User: The target is a CSD domain-containing protein: MATGTMKKRVEGKDFRFITPDEGGNDLFSFKDAYPGETPEDKKKYMDDLNEGDKVSFDVEQSEKGPRAVDIKRAE

The starting nanobody, numbered sequentially like the target, is: EVQLVESGGGVVQPGGSLRLSCVASRIDVRYRAMAWYRQTPGNQRDWLATIVLGIYIEYADSVKGRFTVSRDNAKNTVYLQMNSLRPEDTALYYCRDDNDDYWGQGTLVTVSS

The two are predicted to dock like this:
Amino acid sequence: MATGTMKKRVEGKDFRFITPDEGGNDLFSFKDAYPGETPEDKKKYMDDLNEGDKVSFDVEQSEKGPRAVDIKRAE
Amino acid sequence: EVQLVESGGGVVQPGGSLRLSCVASRIDVRYRAMAWYRQTPGNQRDWLATIVLGIYIEYADSVKGRFTVSRDNAKNTVYLQMNSLRPEDTALYYCRDDNDDYWGQGTLVTVSS
Repeated sequence: MATGTMKKRVEGKDFRFITPDEGGNDLFSFKDAYPGETPEDKKKYMDDLNEGDKVSFDVEQSEKGPRAVDIKRAE
Repeated sequence: EVQLVESGGGVVQPGGSLRLSCVASRIDVRYRAMAWYRQTPGNQRDWLATIVLGIYIEYADSVKGRFTVSRDNAKNTVYLQMNSLRPEDTALYYCRDDNDDYWGQGTLVTVSS
């Protein structure tokens, strides 16, 4: 489990970036990695986070690159 | 400081093709949401395409099927292949790093008979 802060919104997109507290490149996150019962709830959760808000997450590695998953607001 | 340098613009007849390039410095395009926009005089910049990681690619409806975004990670370069060009595609074309709002200076595309 890792922590970081939300980067600014990219308006109209289904993704956001996270600045990891431990450093390194920004981490990509798709809306489906956020909490919610429906895709719309997940998107709303993602969009409601403000730049600088603290989050916790896991990092999923793939041949296409790393991404944040299981994202939750943290303190 | 981050620089994005667009090139490949020019004058082309309707139905023609152009490939635009965006060479980045001091960022790694592999880990960024890289996008293409265009602007006509007196209007806001219109989003055209975004590429993130090797698998997330999205296009505006107005260019879907005609434009293709791609990248070459070894050259730190993003491309926009524009086919079936129309006079309404005439604009100044910009590359953008959406992570941090870096913009290039633009490259002009003119489509006219």

Reply: Every structure and outcome here is predicted by computation, and none is measured.

User: What does Asp101Phe do in the binder's CDR3?

Reply: It is predicted to be strongly beneficial and becomes the parent for the next round. Asp101 forms a salt bridge with target Lys8. Phe101 gives that up but still lies against Lys8 and also reaches target Val10. Covering valine and the lysine's hydrocarbon stem is probably worth more than an exposed charge pair.

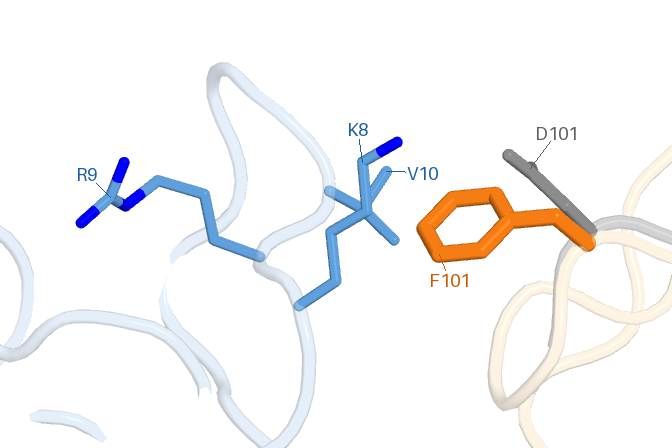
Asp101Phe is shown with the old side chain gray, the new one orange, and target Lys8, Arg9 and Val10 blue. Here and below, any dashes link polar atoms that lie close in one sampled model; the text follows the consensus of the predictions, so the two can differ.

User: And Leu53Tyr in CDR2?

Reply: The prediction is neutral, so the parent keeps Leu53. Leucine rests on target Phe28. Tyrosine does too, while adding contact with target Gly65 and Pro66 and hydrogen bonds to the backbone of Asp26 and Phe28. The contacts don't explain why these additions bring no gain.

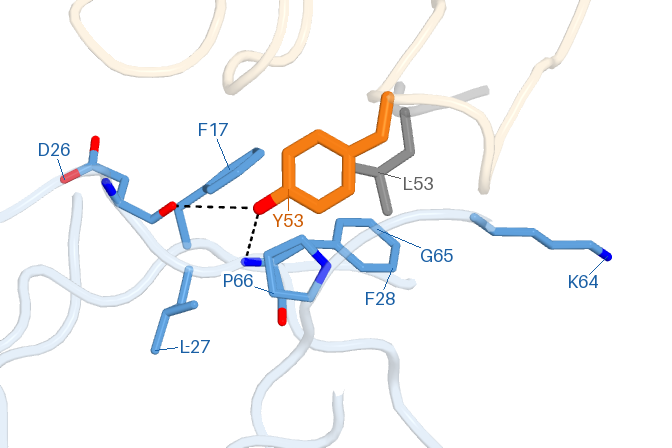
Leu53Tyr is shown with target residues including Asp26, Phe28, Gly65 and Pro66.

User: How does Tyr31Ser fare in CDR1?

Reply: It is predicted to be deleterious and is dropped. Both side chains meet target Asn25. Serine may be too short to cover it as well, though the contacts show no clear difference.

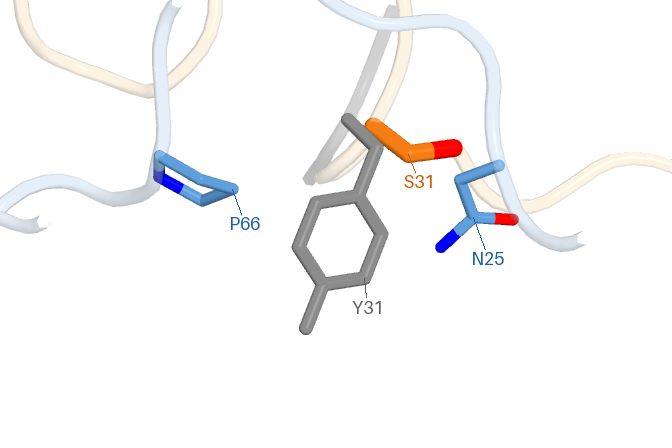
Tyr31Ser appears with target Asn25 and Pro66.

User: What about Ala33Gly, also in CDR1?

Reply: This mutation is predicted to be beneficial and joins the parent. Ala33 sits against target Phe15 and Phe17, whereas glycine only grazes Phe17. In CDR2, Val52 loses target Phe15, but Leu53 gains target Gly65, Ile55 gains target Arg67, and Gly54 forms a backbone-to-backbone hydrogen bond with target Lys64. Removing the methyl group may let CDR2 settle closer.

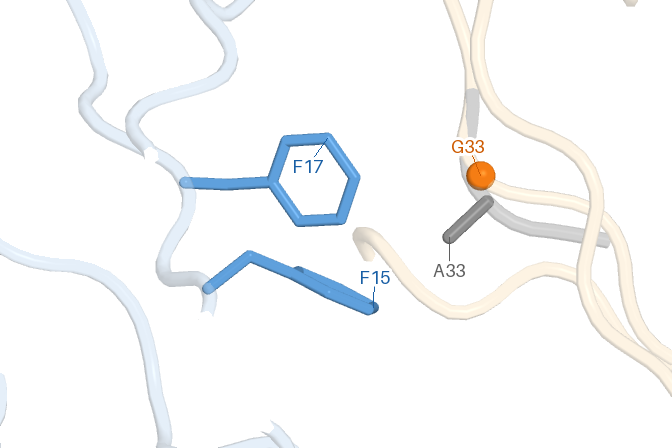
Ala33Gly is drawn with target Phe15 and Phe17.

User: What happens with Phe101Leu?

Reply: A strongly deleterious effect is predicted, and Phe101 stays. The ring covers target Lys8 and Val10, while leucine just brushes Lys8. Hydrophobic character alone seems insufficient without the ring's reach and flat face.

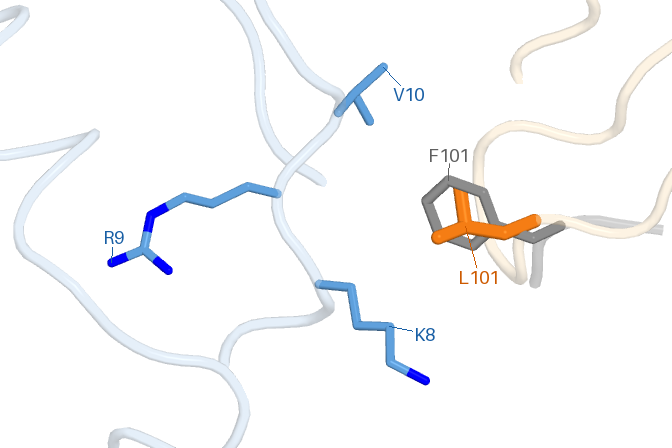
Phe101Leu is shown beside target Lys8, Arg9 and Val10.

User: And Gly33Ser?

Reply: It is predicted to be deleterious, so glycine remains. Serine restores the contacts alanine had with target Phe15 and Phe17. Binder Tyr31 gains target Pro66 and binder Val52 shifts from Phe17 to Phe15, but binder Trp47 and Thr50 lose target Lys13 and Phe15, respectively. Even a small side chain here appears to change how the binder sits.

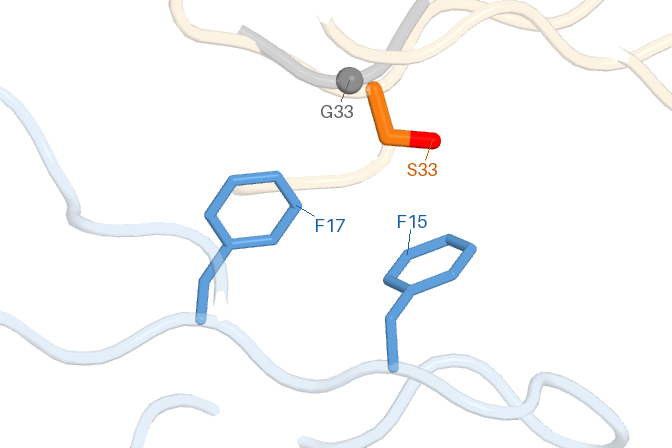
Gly33Ser appears with target Phe15 and Phe17.

User: What does Asn99Tyr do in CDR3?

Reply: The prediction is strongly deleterious, and the parent is unchanged. Asn99 lies against target Phe17, hydrogen-bonds to target Asp26 and uses its backbone to bond with target Lys7. With tyrosine, the binder cannot be placed reliably, so the new contacts are unknown. The ring plausibly overfills a site suited to a small amide.

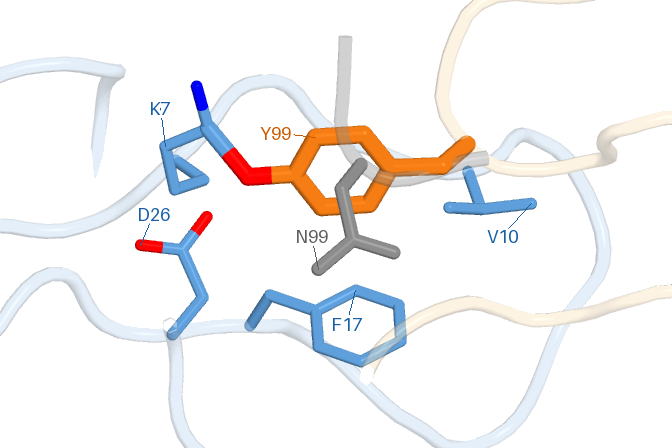
Asn99Tyr is drawn with target Lys7, Val10, Phe17 and Asp26.

User: How about Gly33Ile?

Reply: Isoleucine is predicted to be strongly deleterious and is discarded. Glycine only skims target Phe17, and the mutant gives no trustworthy binding arrangement to compare. Crowding is a reasonable inference, since alanine, serine and isoleucine all fare worse than glycine.

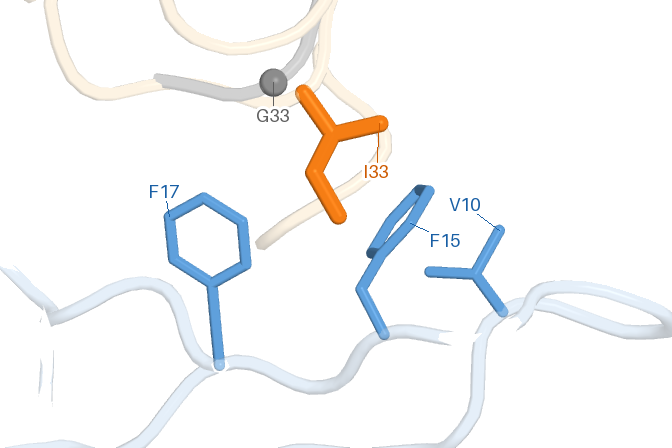
Gly33Ile is shown with target Val10, Phe15 and Phe17.

User: What comes of Gly54Ala in CDR2?

Reply: It is predicted to be neutral, leaving Gly54 in the parent. The backbone hydrogen bond with target Lys64 survives, and alanine adds some contact with that lysine. There seems to be room for a methyl group but little reward for it.

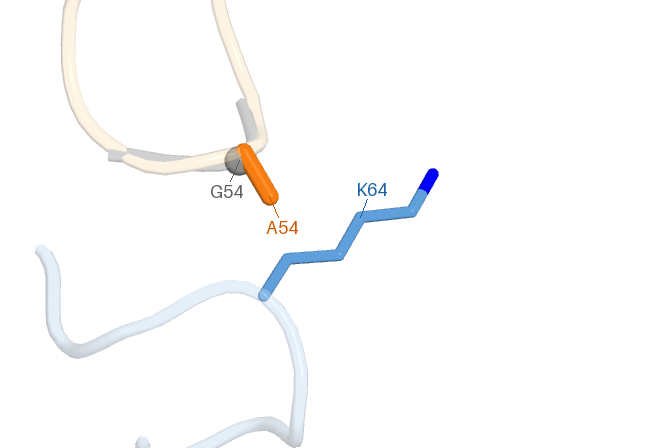
Gly54Ala appears beside target Lys64.

User: And Tyr31Asn?

Reply: This round is neutral in the prediction, and Tyr31 is retained. Asparagine still meets target Asn25, while binder Val52 gains target Phe15 and binder Leu53 loses target Gly65. Alongside the serine result, this suggests that position 31 needs some reach but not necessarily a ring.

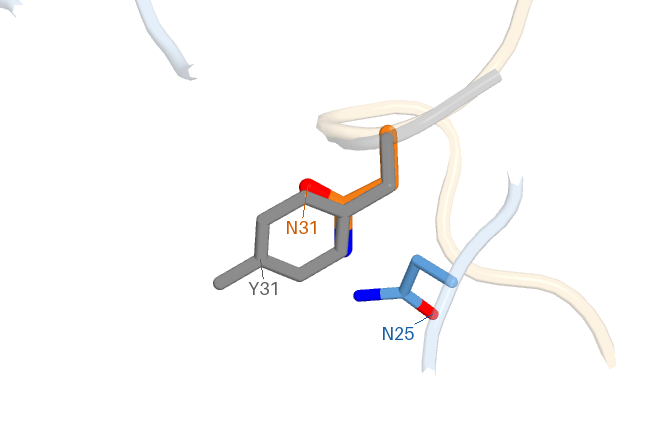
Tyr31Asn is drawn with target Asn25.

User: What is the effect of Tyr56Gly in CDR2?

Reply: It is predicted to be strongly deleterious, so Tyr56 stays. Tyrosine nestles against target Phe15, Phe28 and Phe30, whereas glycine makes no lasting contact. Binder Ile55 also loses target Lys64 and Arg67, and binder Asn99 loses its backbone bond to target Lys7. Binder Val52 picks up Phe15 and binder Gly54 bonds to Arg67, but this apparently cannot make up for uncovering the aromatic cluster.

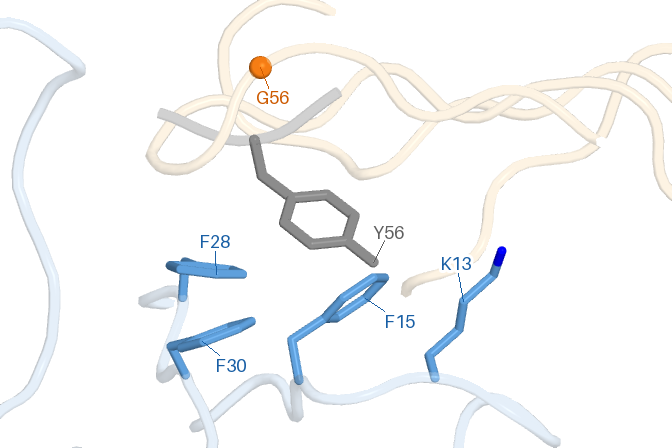
Tyr56Gly is shown with target Lys13, Phe15, Phe28 and Phe30.

User: What does Leu53Tyr do on the current parent?

Reply: Here it is predicted to be beneficial and is carried forward. Leu53 now rests on target Gly65 and Pro66. Tyrosine keeps both, adds target Phe28, and hydrogen-bonds to the backbone of Phe28 and Pro66, where its earlier partners were target Asp26 and Phe28. The two parents differ only by Ala33Gly, so that mutation probably positions CDR2 where tyrosine can help. A neutral mutation can be worth revisiting once its surroundings change.

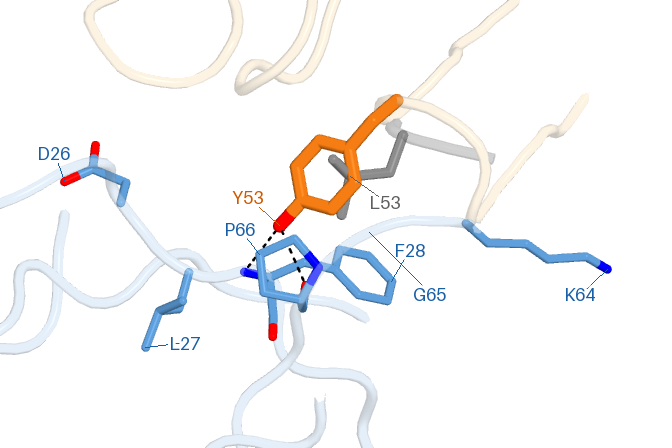
Leu53Tyr appears with target residues including Asp26, Phe28, Gly65 and Pro66.

User: How does Arg96Trp fare in CDR3?

Reply: The predicted effect is strongly deleterious, and arginine is kept. Arg96 has only glancing contact with target Val10, and tryptophan has no consistent partner. Elsewhere, binder Glu58 loses its salt bridge with target Lys13, and binder Phe101 loses Val10. The bulky ring may do its harm indirectly, by displacing other binder residues.

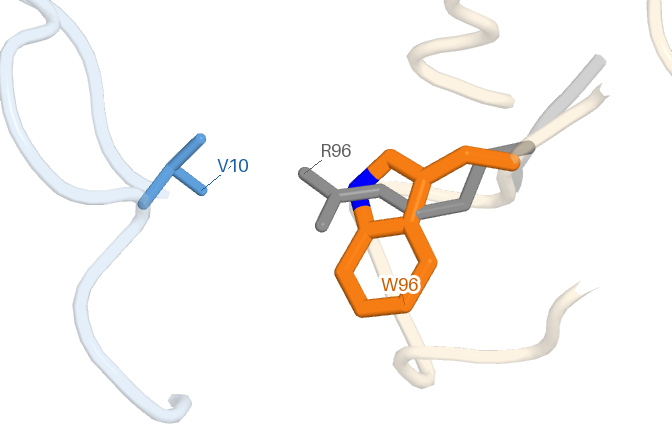
Arg96Trp is drawn with target Val10.

User: And Tyr53Lys?

Reply: Lysine is predicted to be deleterious, so the parent keeps Tyr53. The tyrosine's snug fit and hydrogen bonds give way to faint contact with target Lys64 and Pro66. Binder Gly54 loses its bond to Lys64, and binder Ile55 loses target Arg67. A positive charge may be unwelcome beside these basic residues.

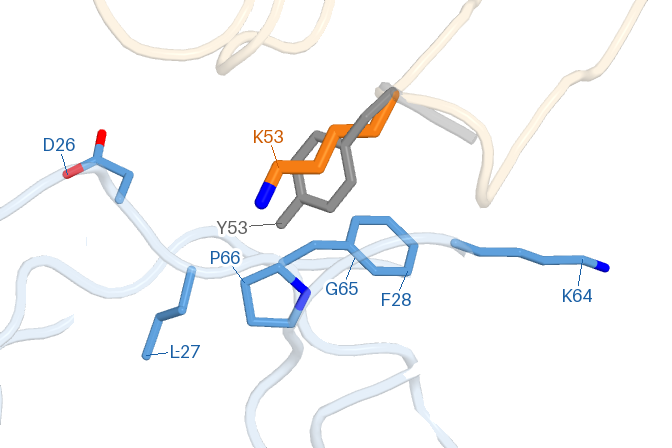
Tyr53Lys is shown with target residues including Phe28, Lys64, Gly65 and Pro66.

User: What about Phe101Trp?

Reply: It is predicted to be strongly deleterious and is not adopted. Tryptophan stays against target Lys8 and adds a hydrogen bond to the backbone of target Arg9, but lacks phenylalanine's contact with target Val10. Binder Asn99 also loses its backbone bond to target Lys7. Aspartate, leucine and tryptophan all miss Val10, suggesting that phenylalanine's particular shape matters.

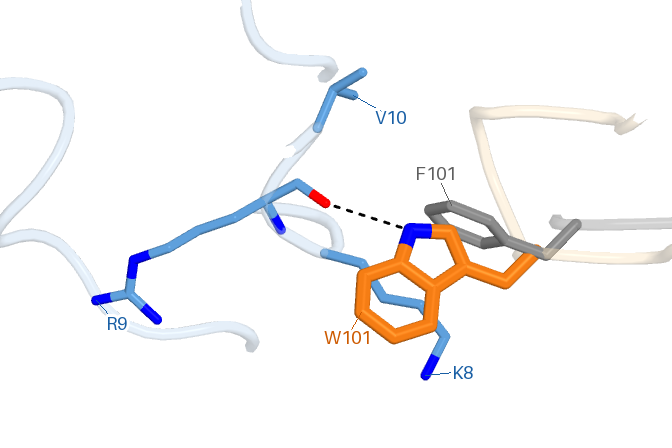
Phe101Trp appears with target Lys8, Arg9 and Val10.

User: What happens with Asp98Tyr in CDR3?

Reply: The prediction is strongly deleterious, and Asp98 remains. Tyrosine keeps aspartate's contact with target Val10 and adds target Phe15. Binder Asp100 is no longer close to the like-charged target Asp26, but binder Glu58 loses its salt bridge with target Lys13. That loss may contribute, although the contacts don't fully explain so large a decline.

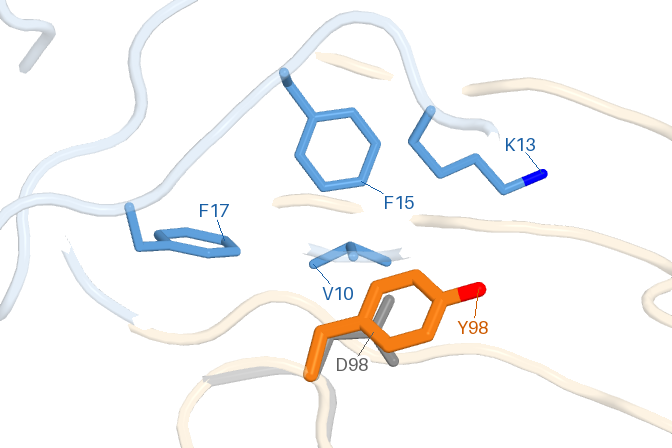
Asp98Tyr is drawn with target Val10, Lys13, Phe15 and Phe17.

User: Which design comes out best overall?

Reply: Ala33Gly/Leu53Tyr/Asp101Phe is predicted to be far better than the start, with a confidently modelled interface. Its sequence is: EVQLVESGGGVVQPGGSLRLSCVASRIDVRYRGMAWYRQTPGNQRDWLATIVYGIYIEYADSVKGRFTVSRDNAKNTVYLQMNSLRPEDTALYYCRDDNDFYWGQGTLVTVSS

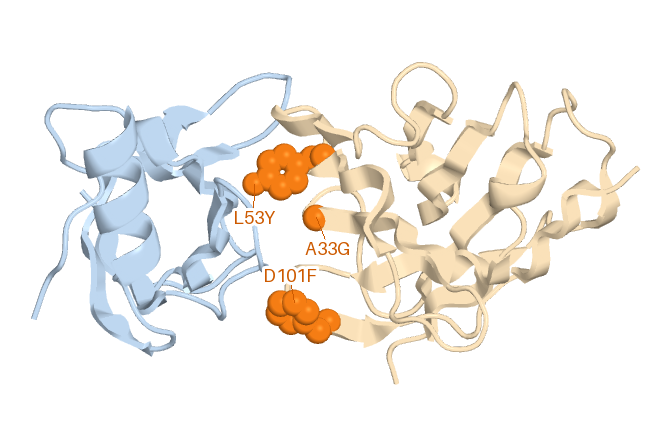
The whole complex is shown with the target pale blue, the binder pale orange and Ala33Gly/Leu53Tyr/Asp101Phe marked by orange spheres.

User: What does this target want from a binder?

Reply: The predictions favor covering the phenylalanines on the target's strands with aromatic and other nonpolar groups. Binder Tyr56 spans target Phe15, Phe28 and Phe30, supported by binder Thr50, Val52 and Ile55. Glycine is preferred at binder position 33, and with it in place, tyrosine at 53 is favored, lying along target Phe28, Gly65 and Pro66 and bonding to the backbone.

Along the target's loops, the predictions favor phenylalanine at binder position 101 to span target Lys8 and Val10, and a compact, polar asparagine at 99 for target Lys7 and Asp26. They also favor keeping binder Arg96 and Asp98, whose aromatic replacements both cost binder Glu58 its salt bridge with target Lys13. Binder position 31 accepts tyrosine or asparagine, and 54 accepts glycine or alanine.

In the binder, they argue against adding a side chain at 33, serine at 31, lysine at 53, stripping the side chain from 56, bulky rings at 96, 98 or 99, and leucine or tryptophan at 101.